The surface covered by this binder consists of a largely hydrophobic β-strand, the loop that follows it and the faces of nearby helices. It belongs to a glycosyltransferase from Micrococcales, and the binder is a 69-residue miniprotein. All structures and binding outcomes here come from computational prediction, not from measurement.

Target sequence: MSPVLSIVIPMFDEQDVLPTLVARLRPVLQGLELPYEVLAIDDGSRDATPVLLQRYRRDWPELRVVRLRANAGHQAAISAGLAMAAGDWVVTLMPICKIPRGHRPDGRRRLGAQR

Starting binder: MKKPKILNVPLVFPEKTDETLKELEKIAKENEEALRAKGQDVPGSGIFDDTDEGMEKLKEKIKDFIENN

Backbone model:
């Protein structure tokens, strides 16, 4: 059975926000009372993000995890999720909690240079 | 191939300052513009936070999106 709603979430080094995100988002989506899927697009994370995502899959069957080989940027991660989304309606959800000051999170080799 | 209807949702976690809100609005607008350049009709959603009120507003926004598209 195809989902009606696909949630596409680009993720890069989101280990700190993921527990809160899941705790907040899952009741919202379940309360819609319609078939849904969540596409978590791991954009080459170097922290615990992929481990946490696999743990959430154990008890959240609507969660699909896609891991990109390397960080390609949130627009590329969104595009990958859109290509895989099965829903008639898609929500691209950007969990933005920390904006690096004077930091460029694109193609730099300084991964994990958060303060 | 079916062309899905897309809603872009920026969701703020705990450091809600004037600077972070301005940057989030910029990122959300850039995402919406990139999606529109691919031929997607992307309505604006506003910014949602991780409070109970923010999550309730998010749920209603998604419901309205599905009901009106």
């Amino acid at each position: 059975m195809s989902p009606v709603l696909s949630i596409v979430i680009p993720m890069f080094d989101e280990q700190d926000v993921l527990p809160t995100l899941v705790a907040r988002l899952r009741p919202v989506l379940q309360g819609l009372e319609l078939p849904y899927e969540v596409l978590a697009i791991d954009d080459g994370s170097r922290d615990a993000t992929p481990v946490l995502l696999q743990r959430y899959r154990r008890d959240w069957p609507e969660l699909r995890v896609v891991r990109l080989r390397a960080n390609a940027g949130h627009q590329a991660a969104i595009s990958a999720g859109l290509a895989m989304a099965a829903g008639d309606w898609v929500v691209t959800l950007m969990p933005i909690c920390k904006i690096p000051r004077g930091h460029r999170p694109d193609g730099r080799r300084r991964l994990g240079a958060q303060r | 191939m079916k062309k899905p209807k897309i809603l872009n949702v920026p969701l703020v976690f705990p450091e809600k300052t004037d600077e972070t809100l301005k940057e989030l609005e910029k990122i959300a607008k850039e995402n919406e513009e990139a999606l529109r350049a691919k031929g997607q009709d992307v309505p604006g959603s506003g910014i949602f936070d991780d409070t109970d009120e923010g999550m309730e507003k998010l749920k209603e926004k998604i419901k309205d999106f599905i009901e009106n598209n």

At the start, binder residues 5 to 13 run alongside target residues 88 to 96, joined by backbone hydrogen bonds. The binder's first helix meets target H74, Q75 and S79, while its second lies against target R24, V28, L32 and W89. Each mutant is made from the best design so far, called the parent, and compared with it. Edits always refer to binder residues.

Is I27V with Q40Y favourable or unfavourable for binding?

Result: Strongly favourable in the prediction, and this mutant becomes the parent. In a binder loop, Q40 has no lasting contact, whereas tyrosine lays its ring against target L82. In the first helix, I27 only grazes target H74, M94, I96 and I99, and the smaller valine makes no consistent contact. Binder E23 also gains a salt bridge to target K98. Covering the hydrophobic L82 is a plausible source of the gain, though the edits are not tested separately.

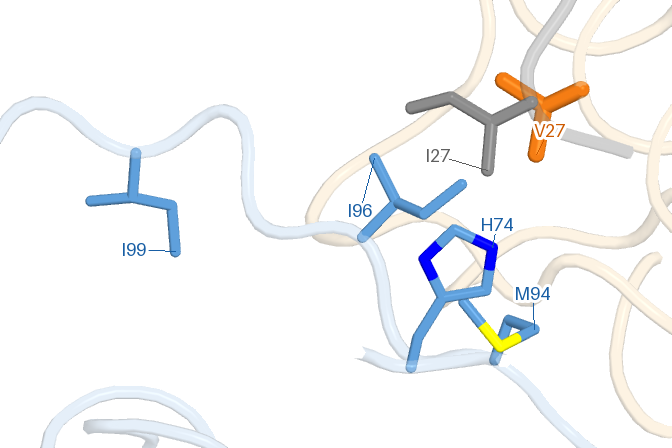
Close-up of I27V with target H74, M94, I96 and I99, showing, as in all close-ups, the old side chain in gray, the new one in orange and target residues in blue. In every panel, a dashed line is a polar contact in that particular model; the text counts only contacts that most of the models share.

What happens to binding with K59L and I62W?

Result: Predicted binding gets weaker, so the parent stays. Both edits lie in the second helix. Leucine keeps the contacts of K59 with target V28 and G31 and adds L32. Where I62 touches target L5 and L32, tryptophan also reaches I7, L25, V28, L29, V91 and L93. The extra contacts do not explain a loss, though the large ring may crowd this hydrophobic groove.

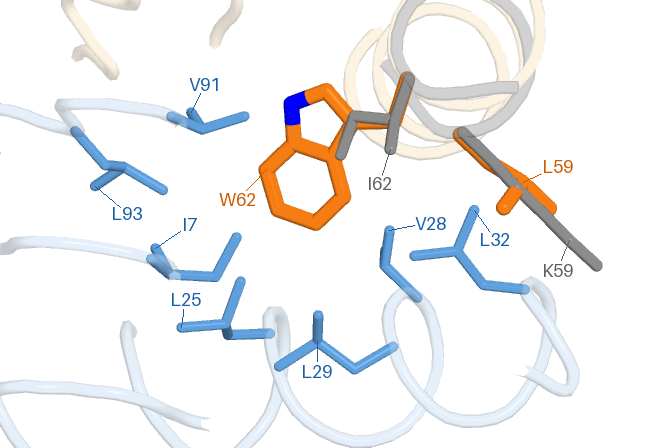
Close-up of I62W and K59L with target I7, L25, V28, L29, L32, V91 and L93.

Would P14K with E23K be a gain or a loss for binding?

Result: A predicted loss, and both edits are dropped. In the loop after the binder's strand, P14 rests against target K98 and I99, while lysine only brushes K98. In the first helix, reversing the charge of E23 removes its salt bridge to K98. Adding positive charges near a target lysine is a likely cost.

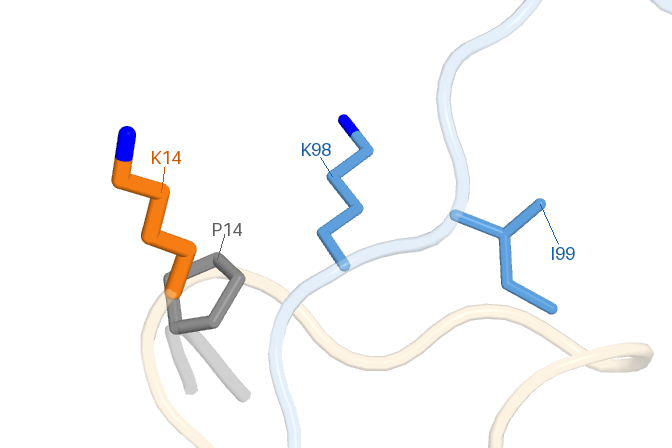
Close-up of P14K with target K98 and I99.

Is L11Y with I66S favourable or unfavourable?

Result: Strongly unfavourable by prediction, so the parent is kept. On the binder's strand, tyrosine retains the backbone bonds of L11 to target M94 and I96 and its contact with L93, and adds L21. At the end of the second helix, I66 sits against target L5 and W89, but serine hardly reaches W89. A small polar residue probably leaves that hydrophobic patch uncovered, and tyrosine may also fit poorly.

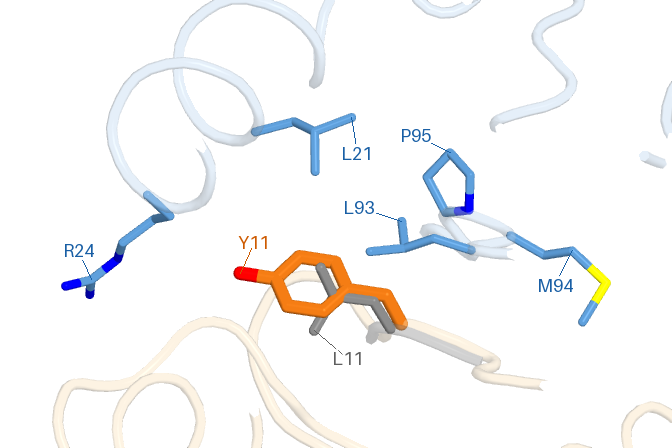
Close-up of L11Y with target L21, R24, L93, M94 and P95.

What happens to binding with E30Y and N31D?

Result: It is predicted to get much weaker, and neither edit is kept. In the first helix, E30 has no regular partner, and tyrosine only skims target Q75. Aspartate keeps the hydrogen bond of N31 to target H74 and adds one to Q75. Elsewhere, backbone bonds from binder K5 to target V90 and from binder F13 to target K98 disappear. The local contacts do not account for so large a drop.

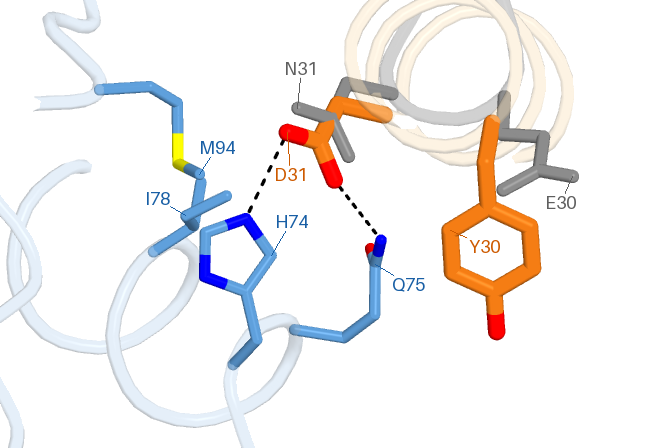
Close-up of N31D and E30Y with target H74, Q75, I78 and M94.

Would L11I with K38Y be a gain or a loss?

Result: A large predicted loss, leaving the parent in place. Isoleucine makes the same strand contacts as L11, with target L93, M94 and I96. In the first helix, K38 donates a hydrogen bond to target S79, whereas tyrosine finds no partner. Binder P4 and K5 also lose their hold on target V90. Either the branched shape of isoleucine or the rigid ring at 38 could be responsible.

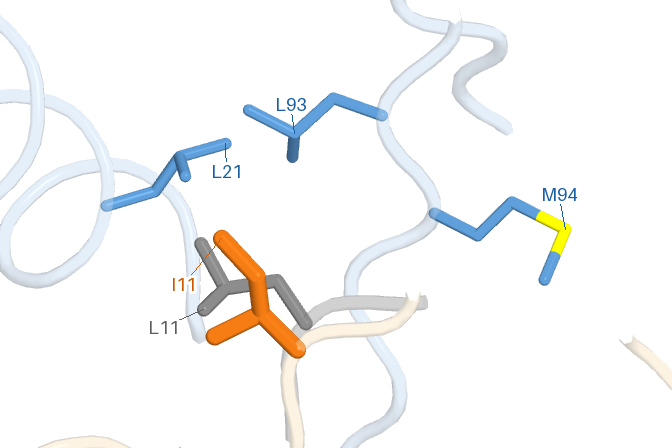
Close-up of L11I with target L21, L93 and M94.

Is K5V with E30Q favourable or unfavourable?

Result: Neither; it looks neutral in the prediction, and the parent stays. Just before the binder's strand, valine keeps the backbone bond of K5 to target V90 and adds one to D88. Position 5 seems to work through its main chain, which would explain the tolerance. Neither glutamate nor glutamine at 30 engages the target. The salt bridge from binder E23 to target K98 vanishes without a clear net cost.

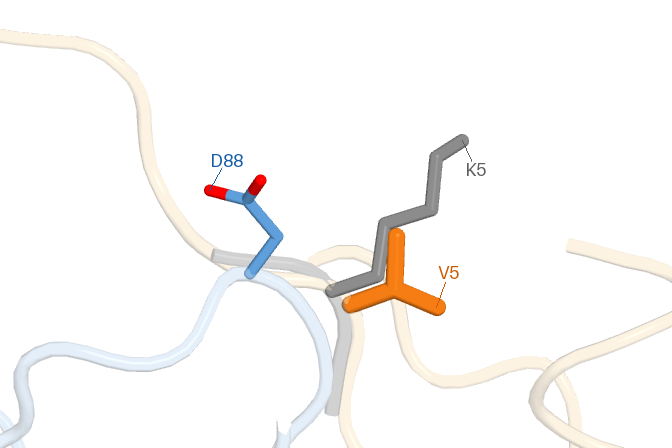
Close-up of K5V with target D88.

What happens to binding with Y40Q and K59L?

Result: Modelled binding gets much weaker, so the mutant is set aside. Returning position 40 to glutamine gives up the contact with target L82, and binder I6 loses touch with target T92. Leucine at 59 lies against target V28 and L32, where lysine touches V28 and G31. The result supports a role for Y40, although K59L, also present in an earlier losing mutant, may share the blame.

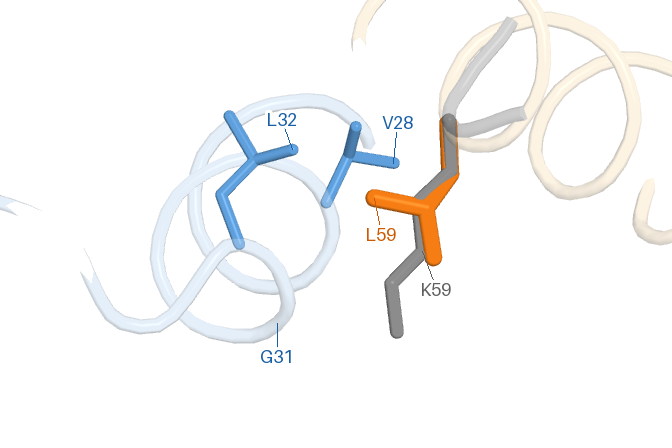
Close-up of K59L with target V28, G31 and L32.

Would V9E with E30F be a gain or a loss?

Result: A large loss in the model, and the parent is unchanged. In the middle of the binder's strand, V9 nestles against target V91 and L93 and makes backbone bonds to T92 and M94. Glutamate loses the V91 contact and the M94 bond. A charge among hydrophobic side chains probably disturbs the strand pairing. Phenylalanine at 30 gains a contact with target Q75, but its own effect cannot be separated.

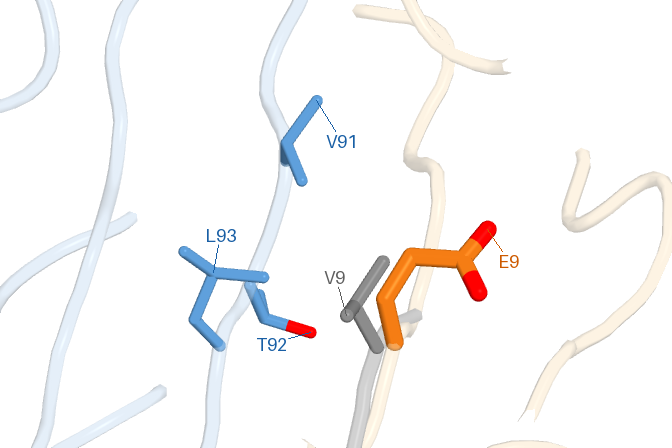
Close-up of V9E with target V91, T92 and L93.

Is M1P with P10L favourable or unfavourable?

Result: Favourable by prediction, and this mutant becomes the parent. Position 1 stays clear of the target with either residue. On the strand, P10 only grazes target M94 and I96, while leucine settles against M94. Leucine offers more hydrophobic surface and suits a β-strand better than proline, so it is the likelier contributor. Meanwhile, binder T20 gains a contact with target I99, and binder P14 slips away from target K98 and I99.

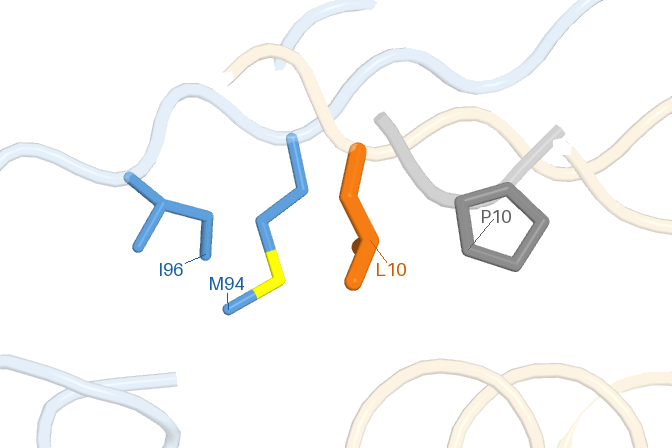
Close-up of P10L with target M94 and I96.

What happens to binding with K5S and T20F?

Result: Very little; predicted binding is roughly unchanged, and the edits are not kept. Serine at 5 loses the backbone bond to target V90 and only brushes W89 and V90. In the first helix, T20 touches target I99, whereas phenylalanine leans on K98. Binder F13 also regains its backbone bond to K98. These small exchanges may cancel out.

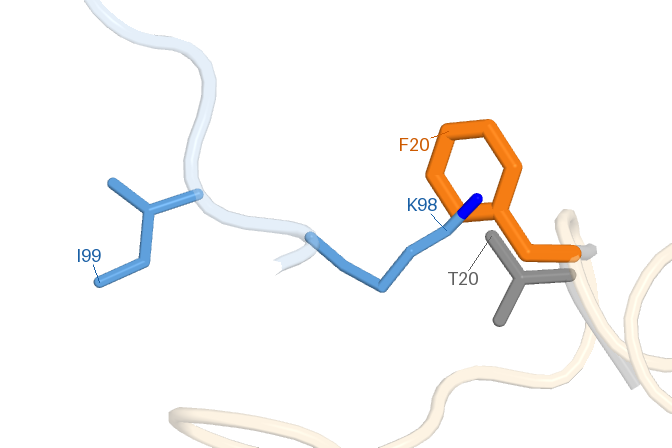
Close-up of T20F with target K98 and I99.

Would L7K with D52E be a gain or a loss?

Result: A predicted loss, so the parent stands. On the strand, lysine keeps the backbone bonds of L7 to target V90 and T92 but loses its side-chain contact with V91. In the second helix, D52 forms a salt bridge with target R24 that the longer glutamate fails to keep. The binder also shifts on the target. Both edits remove a chemically well-matched contact, so either could matter.

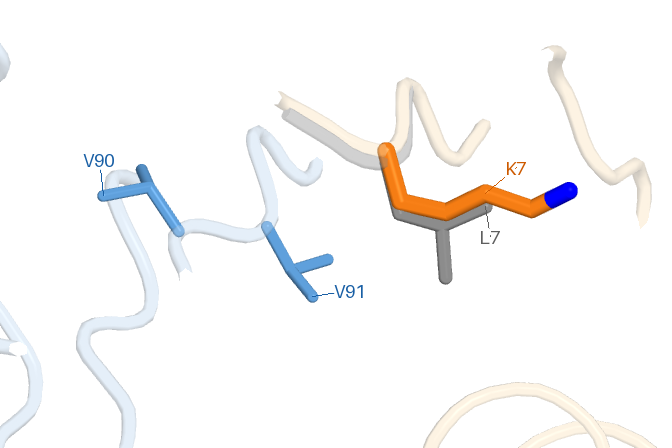
Close-up of L7K with target V90 and V91.

Is P14I with E32I favourable or unfavourable?

Result: Favourable in the model, and this mutant becomes the parent. P14 has no lasting contact at this stage, whereas isoleucine lies against target C97, K98 and I99. Position 32, in the first helix, is off the interface before and after. A nonpolar side chain at 14 plausibly extends the interface along the target's loop without the repulsion a lysine might bring, though an indirect effect of E32I remains possible.

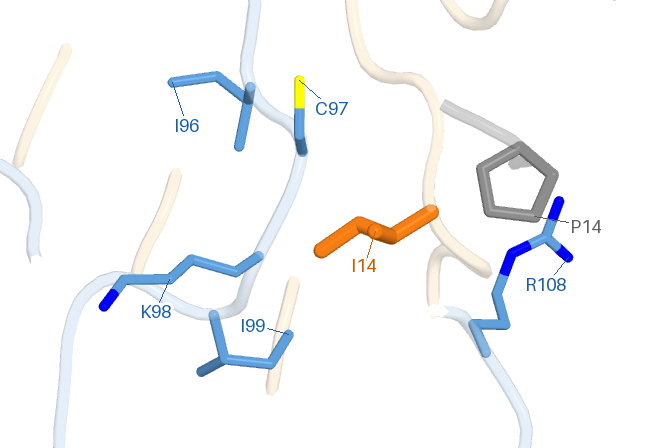
Close-up of P14I with target I96, C97, K98, I99 and R108.

What happens to binding with E23L and K38M?

Result: It is predicted to stay about the same, and the parent is retained. E23 now only skims target P100 and R101, and leucine rests on P100. Methionine at 38 trades the hydrogen bond to target S79 for a packing contact with the same residue. That bond therefore seems dispensable, at least when a flexible side chain stays in touch.

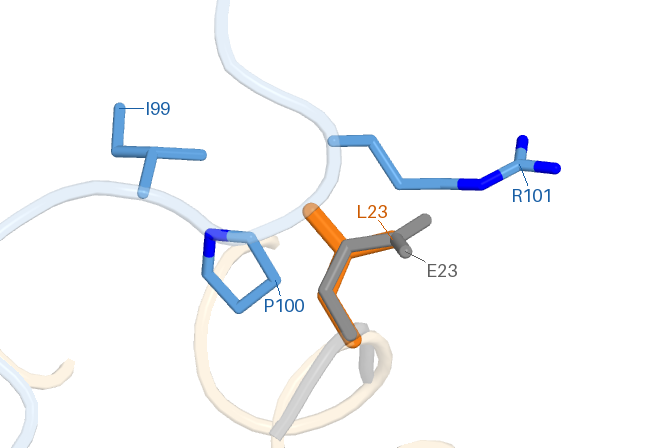
Close-up of E23L with target I99, P100 and R101.

Would K59D with I66W be a gain or a loss?

Result: Neither one, by prediction, so the edits are not carried forward. Aspartate at 59 keeps target V28 but loses G31 and L32. Tryptophan at 66 keeps target W89 and exchanges L5 for L34, while binder I62 moves from target L5 to L32. Unlike serine, tryptophan still offers a hydrophobic surface, which may be what position 66 needs.

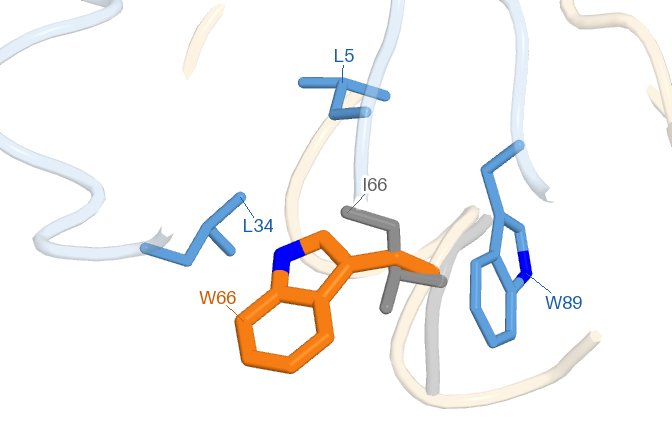
Close-up of I66W with target L5, L34 and W89.

Is V27M with K59W favourable or unfavourable?

Result: Neither; the prediction looks neutral, and the parent stays. In this parent, V27 touches target M94 and P100, while methionine only grazes M94, I96 and I99. Tryptophan at 59 keeps target V28, G31 and L32 and adds a hydrogen bond to the backbone of G31. A gain at one position could be masking a loss at the other.

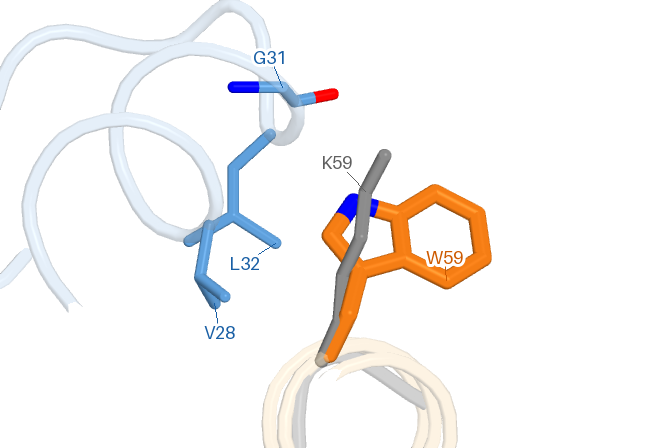
Close-up of K59W with target V28, G31 and L32.

The best design overall carries M1P, P10L, P14I, I27V, E32I and Q40Y. It is predicted to bind far better than the starting binder, and its interface is modelled with confidence.

Final binder: PKKPKILNVLLVFIEKTDETLKELEKVAKENIEALRAKGYDVPGSGIFDDTDEGMEKLKEKIKDFIENN

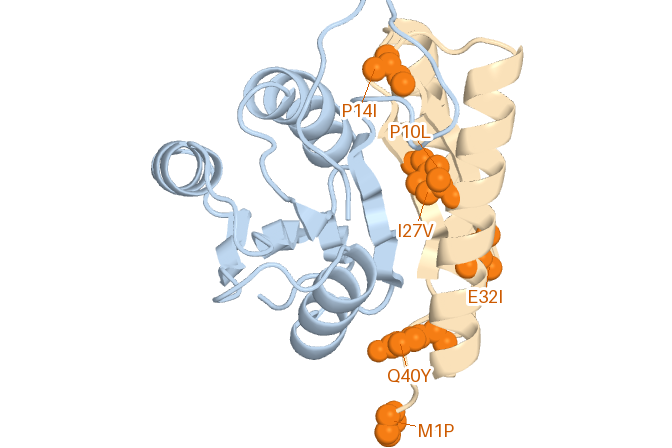
The whole final complex, with the target in pale blue, the binder in pale orange and the side chains that differ from the start as orange spheres.

For this target, the predictions favour a binder strand paired with target V90 to I96 and lined with hydrophobic side chains: binder L7, V9, L10 and L11, followed by F13 against target V17, T20, L21 and P95. They also favour isoleucine at binder position 14, against the target's C97 to I99 loop, and tyrosine at 40, over target L82. The second helix does well with a medium-sized aliphatic residue at 62, a hydrophobic one at 66 beside target W89, and aspartate at 52 facing target R24. In the first helix, the best design keeps N31 bonded to target H74 and a long, flexible side chain at 38 against target S79. Binder positions 5, 20 and 23 look more forgiving.

Since every edit is tested in a pair, the cautions are inferences. The predictions argue against charges at binder positions 7 and 9, added lysines near target K98, replacing L11, serine at 66, leucine at 59, aspartate at 31, and aromatic rings at 30, 38 or 62. They favour side chains that fit the target's hydrophobic patches and preserve the strand pairing over those that simply touch more of it.